Fitting a helical minibinder to an acidic face of a Roadblock/LAMTOR2 protein

This site posed the problem of covering a surface rich in carboxylates, with only modest nonpolar patches between them. Such groups are comfortable in water, and a binder has to repay the cost of displacing it. The target was a Roadblock/LAMTOR2 domain-containing protein from a Candidatus Lokiarchaeota archaeon, and the binder was a 77-residue miniprotein that presented its second and fourth helices.

Target sequence: MADKDKVEQLLAEIMDQIPEVEGLIAADFDGNVLTGQTLTSMDHSKIVEETINVLYASKNLTKQIEKGDINEIRLSSDEGFTLIIFGKELIFIALTGTDAAPSLGLIVRNLSVALSQF

Starting binder: SRAARSINALYRGAGSTDEFVLALLRYFLALPIPERKRLLAAFRPHVEEHGNTPRVRRRFERAVLKMEYTIRRAEAQ

Computed backbone of the complex, before any changes:
């Protein structure tokens, strides 16, 4: 089982170091929120629920087009980006502003490195 | 003030709101805590003066929230 305190510490460090990151949420694949930090009040459980729906729909798509297992999802919206990264036991969700456009690869790499520890 | 001059220089040098906000936050994060607080205080009137559309104002207000978050984290030891 993933250590909540260790995950929380790693996400807080990313939140401190990368100014474009406006929120970070970690959850398991059953939809349970492990930890979450967002600059504004948000329903982290509902966000995770919706993320899991997106994940399953995306898995079906990549299967249909024969591209193997999904590794990550990036959503581009009017007010920013949603980055969804998958590990063995955990999902990390990063919320950013539109200012993150040149930094998306860096953010994904930092999240992937953090995620690989679980 | 020096903080206000730095903000204005970054603002005038940026080609977009996103470029400005990112440059401002990167500059902010390189400062010691007392200077972070002074820069945040100087940025609040900038939000009022230049936050002229709802979208621009939201971007500036999100930047303020990030600045406040990082100060709280740094002071929590």
């Amino acid at each position: 089982m993933a250590d909540k305190d260790k995950v929380e510490q790693l996400l807080a460090e990313i939140m401190d170091q990368i100014p474009e990151v406006e929120g970070l949420i970690a959850a398991d694949f059953d939809g349970n929120v492990l930890t979450g930090q967002t600059l504004t009040s948000m329903d982290h459980s509902k966000i995770v629920e919706e993320t899991i729906n997106v994940l399953y729909a995306s898995k079906n798509l990549t299967k249909q087009i024969e591209k193997g297992d999904i590794n990550e999802i990036r959503l581009s919206s009017d007010e920013g980006f949603t980055l969804i990264i998958f590990g063995k036991e955990l999902i990390f969700i990063a919320l950013t502003g539109t200012d993150a456009a040149p930094s998306l690869g860096l953010i994904v790499r930092n999240l992937s490195v953090a995620l690989s520890q679980f | 003030s020096r903080a206000a001059r730095s903000i204005n220089a970054l603002y005038r040098g940026a080609g977009s709101t996103d470029e400005f906000v990112l440059a401002l936050l990167r500059y902010f994060l390189a400062l010691p805590i007392p200077e972070r607080k002074r820069l945040l205080a100087a940025f609040r009137p900038h939000v009022e003066e230049h936050g002229n559309t709802p979208r621009v104002r939201r971007r500036f207000e999100r930047a303020v929230l990030k600045m406040e978050y990082t100060i709280r984290r740094a002071e929590a030891q």

All structures and binding effects here were predicted by computation, not measured.

Round 1 tried Leu65→Glu in the binder's fourth helix, where leucine lay against target Leu39. The change was predicted to make the binder looser than the starting design. Glutamate still reached Leu39, but a carboxylate was probably a poor partner for a hydrocarbon side chain, especially on an acidic surface.

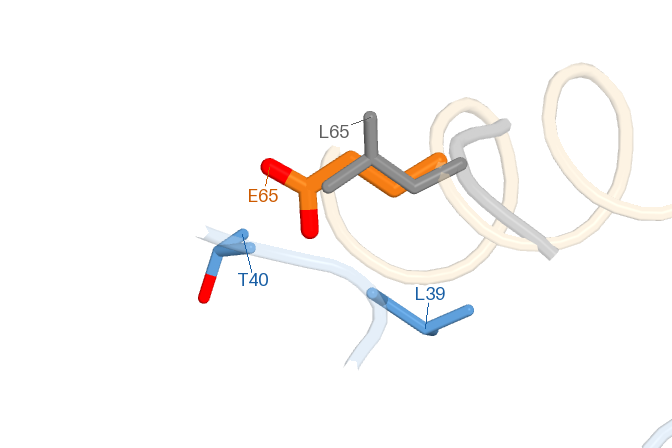
Leu65→Glu beside target Leu39 and Thr40, with the old side chain gray, the new one orange and target residues blue. Only one of the repeated predictions is pictured each time, with dashes for its possible hydrogen bonds; the text follows the consensus of the predictions, so the two can differ.

Round 2 tried Lys66→Phe on the same helix. The lysine hydrogen-bonded to the backbone of target Met15, Ile18 and Val21 and rested against Pro19 and Leu39. The bottom line was much poorer predicted binding, and the variant could not be placed reliably on the target. An ammonium group can satisfy a cluster of backbone carbonyls, which a phenyl ring cannot do.

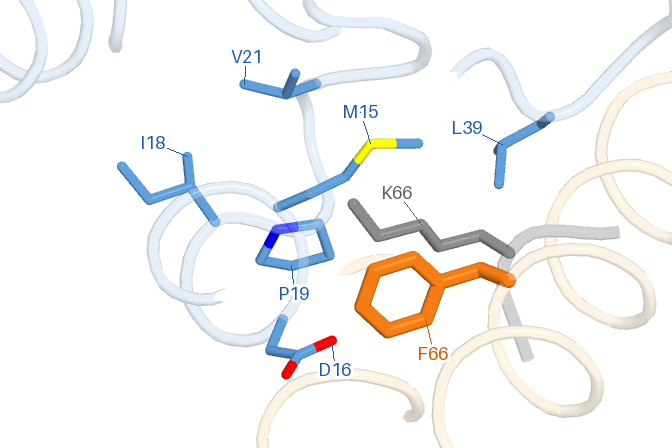
Lys66→Phe with target Met15, Asp16, Ile18, Pro19, Val21 and Leu39.

Round 3 combined Leu29→Asp, Arg55→Tyr and Lys66→Val. Leu29, in the second helix, touched target Pro19; Arg55, in the fourth, bonded to the Asp78 backbone and paired with Glu79; Lys66 held the carbonyls just described. The complex was expected to form far less readily, and no dependable binding mode emerged. Losing Lys66 may have sufficed, given round 2, but the changes could not be separated.

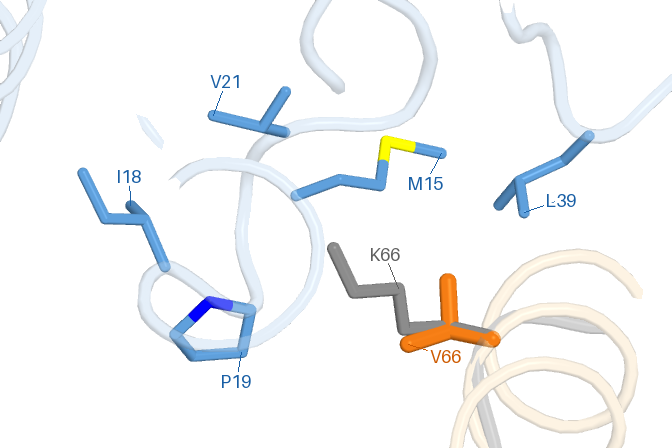
Lys66→Val, overlaid on the earlier design's pose, with target Met15, Ile18, Pro19, Val21 and Leu39.

Round 4 tried Arg73→Tyr near the end of the fourth helix, where arginine lay over target Ala12 and Asp16 and formed a salt bridge with the latter. Against the starting design, the variant was predicted to bind tighter, and it became the best design so far. Tyrosine gave up the ion pair but covered Ala12, Glu13 and Asp16. A broad ring on this helical surface was apparently worth more than an exposed salt bridge.

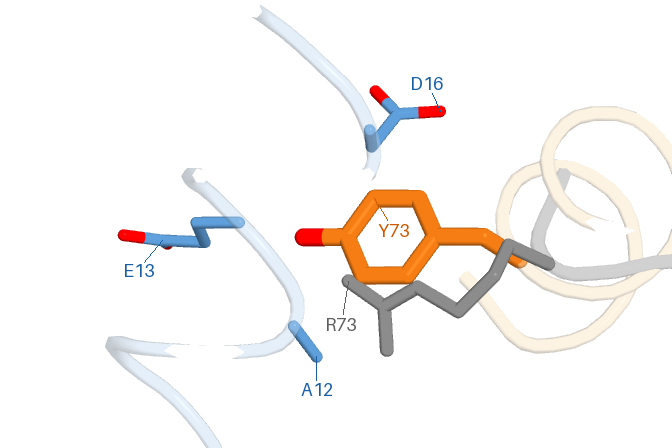
Arg73→Tyr with target Ala12, Glu13 and Asp16.

Round 5 turned to Asp18→Tyr in the binder's second helix. The aspartate hydrogen-bonded to target Thr98 and sat against Thr98 and Asp99. The change badly hurt predicted binding. Tyrosine touched only Asp99, and Arg55 lost its bond to the Asp78 backbone, suggesting that the ring was too bulky to reproduce the close polar fit.

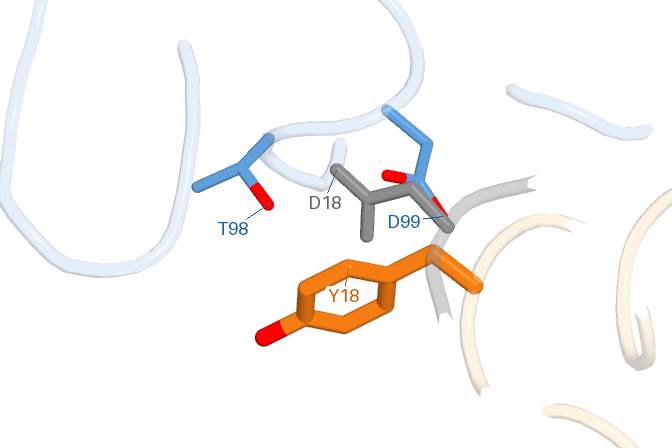
Asp18→Tyr with target Thr98 and Asp99.

Round 6 combined Leu29→Lys, Gly51→Ala and Thr70→Met. Leu29 touched target Pro19, Gly51 lay in a loop without lasting target contact, and Thr70 grazed Asp16. Together they were predicted to make a tighter binder than the best design so far, and all were kept alongside Tyr73. Lys29 lay along target Gln17 and hydrogen-bonded to its side chain and backbone, while Ala51 and Met70 added no direct contact. Elsewhere, binder Arg62 gained a salt bridge to Glu79, and Tyr69 engaged Ala12 and Asp16. The lysine offered the most visible explanation, though this round could not assign credit.

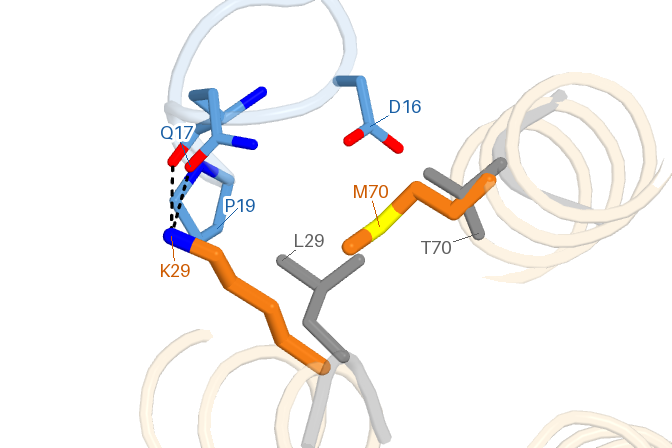
Leu29→Lys and Thr70→Met with target Asp16, Gln17 and Pro19.

Round 7 tried Arg55→Gln, at a residue whose contact was now a hydrogen bond to the backbone of target Asp78. Predicted binding came out essentially unaffected, and arginine stayed. Glutamine only brushed Glu79, so the lost bond seemed to have contributed little.

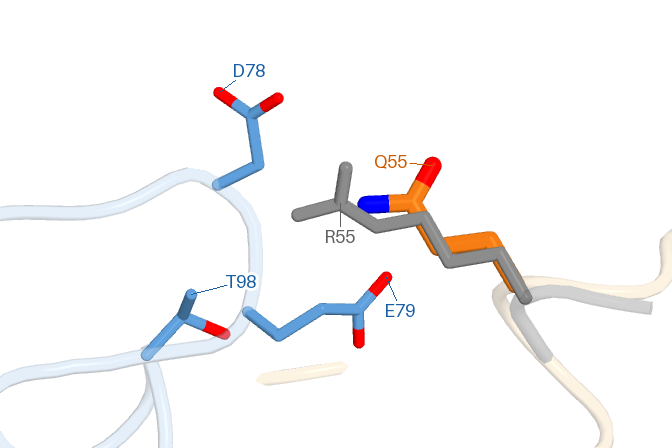
Arg55→Gln with target Asp78, Glu79 and Thr98.

Round 8 repeated Asp18→Tyr on the updated design. Besides its earlier contacts, the aspartate now bonded to the backbone of target Asp99, while lying near that residue's like charge. With tyrosine, the complex was expected to form much less readily. The Asp99 backbone bond survived, but the Thr98 contacts vanished, as did the bonds from Arg55 to Asp78 and Arg62 to Glu79. Relieving the repulsion evidently did not compensate for the poorer fit.

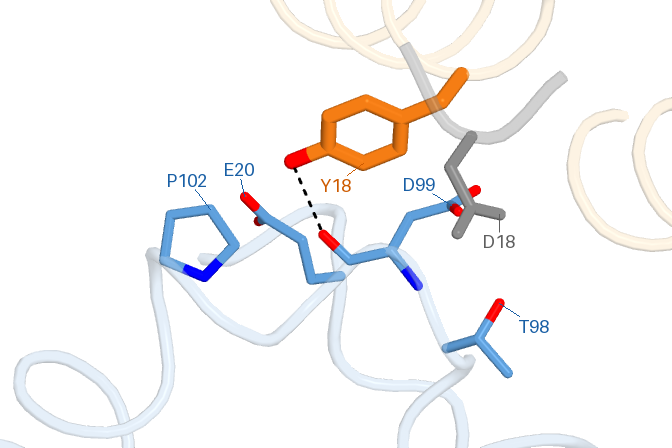
Asp18→Tyr with target Glu20, Thr98, Asp99 and Pro102.

Round 9 tried Met70→Tyr, where methionine made only glancing contact with target Asp16. Compared with the best design so far, the variant was predicted to bind more weakly. The ring settled against Asp16, and binder Lys29 shifted to pair with that aspartate, giving up its packing and backbone bond at Gln17. The added bulk may have disturbed a neighbor's better arrangement.

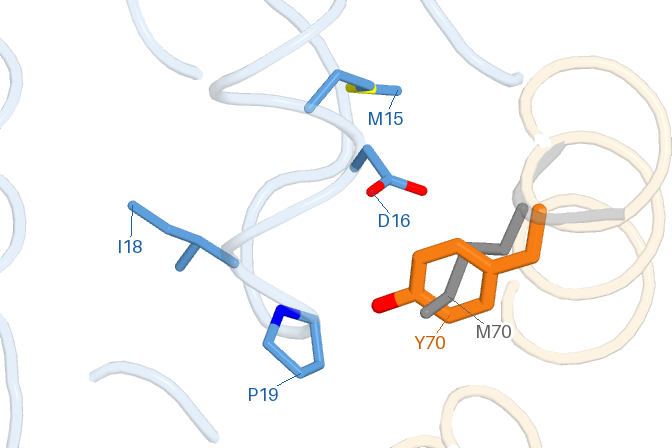
Met70→Tyr with target Met15, Asp16, Ile18 and Pro19.

Round 10 brought Arg26→Tyr in the second helix, where arginine formed a salt bridge with target Glu20. The change helped predicted binding and was carried forward. Tyrosine lay across Pro19 and Glu20 and hydrogen-bonded to the glutamate, while Lys29 also came to touch Pro19. Aromatic rings sit well on proline, so tyrosine probably added buried surface while still offering Glu20 a polar partner.

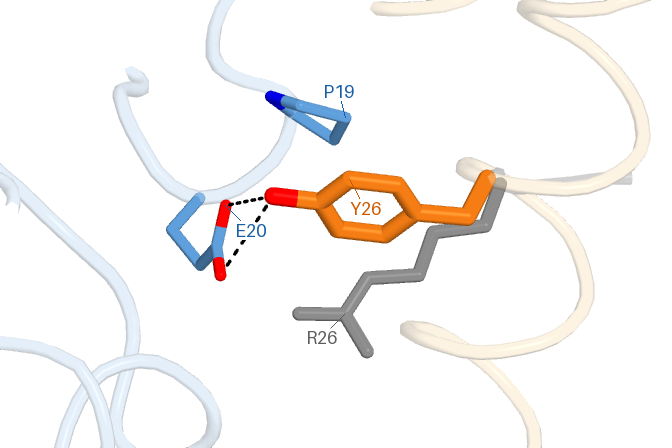
Arg26→Tyr with target Pro19 and Glu20.

Round 11 tried Arg38→Glu in the binder's third helix, which made no persistent target contact at this position. The change likely left the modelled complex neither tighter nor looser, and it was not kept. Glutamate also stayed clear of the target, presumably too distant for the charge reversal to matter.

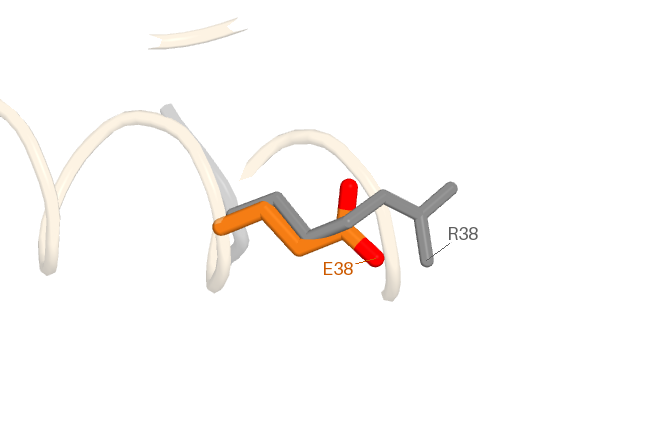
Arg38→Glu, with no target residue near enough to draw.

Round 12 tried Ala30→Glu at a second-helix position that did not engage the target. The upshot was poorer predicted binding. Glu30 made no contact either, but Lys29 lost its bond to the Gln17 backbone, and Asp18 lost some of its hold on Thr98 and Asp99. The new charge may have distracted the adjacent lysine, though the contacts did not establish a cause.

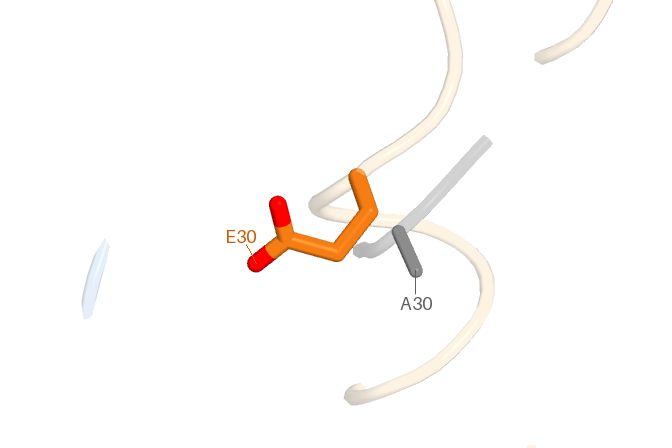
Ala30→Glu, with no target residue in range.

Round 13 combined Phe28→Asn in the second helix, Pro32→Gly in the following loop, and Arg38→Glu. None of the original residues touched the target steadily. The complex was expected to form less readily. The replacements also stayed off the target, while Lys29 left Pro19 and Asp18 again lost contacts. Since Arg38→Glu alone had been neutral, suspicion fell on the other changes, which could have loosened the binder's own fold.

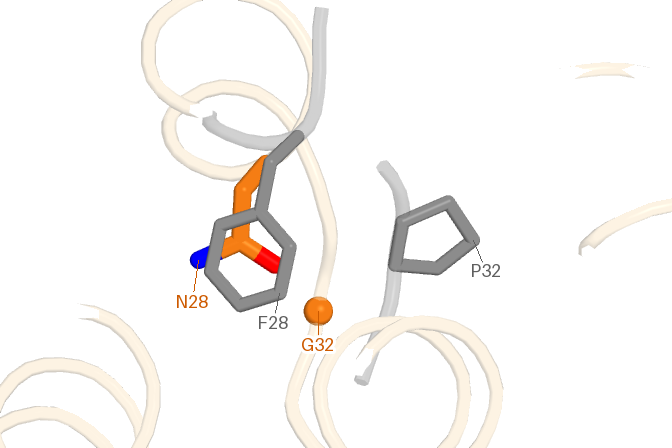
Phe28→Asn and Pro32→Gly, with no target residue close enough to show.

Round 14 tried Tyr69→Asn in the fourth helix. The tyrosine covered target Met15 and Asp16 and hydrogen-bonded to Gln37 and the Ala12 backbone. The variant was predicted to bind more weakly than the best design so far. Asparagine touched only Leu39, and Arg62 lost its salt bridge to Glu79. The small amide probably could neither cover the methionine nor reach the polar partners.

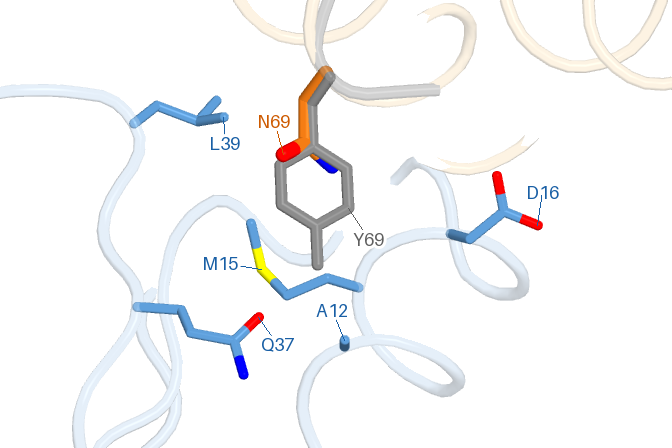
Tyr69→Asn with target Ala12, Met15, Asp16, Gln37 and Leu39.

Round 15 examined Tyr73→Ser, replacing the ring that lay across target Ala12, Glu13 and Asp16. The change hurt predicted binding. Serine hydrogen-bonded to Asp16 but left Ala12 and Glu13 uncovered. As with arginine, a polar link to Asp16 appeared to be worth less than broad coverage.

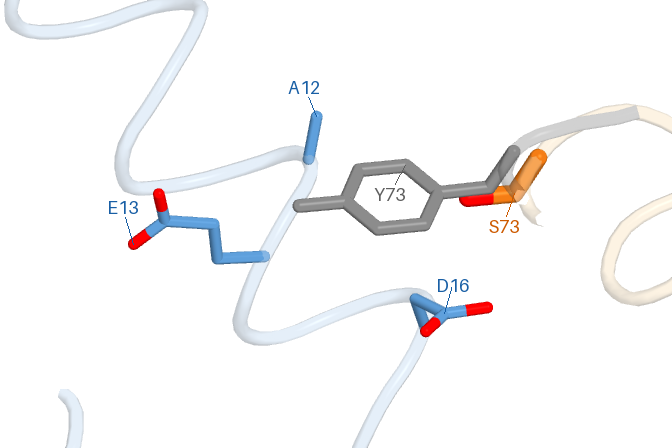
Tyr73→Ser with target Ala12, Glu13 and Asp16.

Round 16 tried Lys29→Thr, where lysine bonded to the backbone of target Gln17 and lay against Gln17 and Pro19. The change was predicted to make a far looser binder than the best design so far. Threonine kept only the Pro19 contact, presumably being too short to reach Gln17, and its branching is also less suited to a helix. This supported a role for Lys29 in the round 6 gain, without proving it.

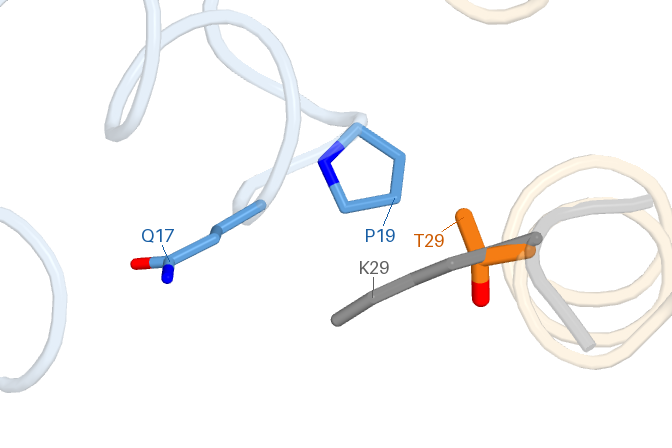
Lys29→Thr with target Gln17 and Pro19.

The overall best was the round 10 design, carrying Arg26→Tyr, Leu29→Lys, Gly51→Ala, Thr70→Met and Arg73→Tyr. Its interface was modelled with confidence, and its predicted binding was far better than at the start.

Final binder: SRAARSINALYRGAGSTDEFVLALLYYFKALPIPERKRLLAAFRPHVEEHANTPRVRRRFERAVLKMEYMIRYAEAQ

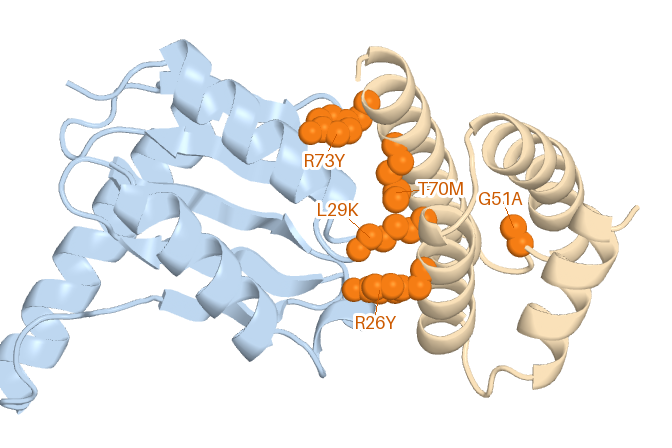
The final complex, with the target pale blue, the binder pale orange and side chains that differ from the start as orange spheres.

The predictions favored a binder that engaged the target's exposed backbone, with Lys66 at the carbonyls of Met15, Ile18 and Val21, and Lys29 reaching Gln17. They favored tyrosines for covering surface: Tyr26 on Pro19 and Glu20, Tyr69 on Met15 and Asp16, and Tyr73 along Ala12, Glu13 and Asp16. They also preferred a compact hydrogen-bonding Asp18 at target Thr98 and a nonpolar Leu65 against Leu39. Binder Arg58, Arg59 and Arg62 paired with the acidic group of Glu22, Glu79 and Asp99 but went untested, while Arg55 tolerated glutamine.

The predictions argued against replacing Lys66 with a hydrophobe, shortening residues 29, 69 or 73, placing tyrosine at 18 or 70, and adding glutamate at 30 or 65. They also suggested caution with scaffold residues such as Phe28 and Pro32. Even on this acidic face, a salt bridge was not always the preferred contact, since at positions 26 and 73 a well-placed ring was predicted to do better.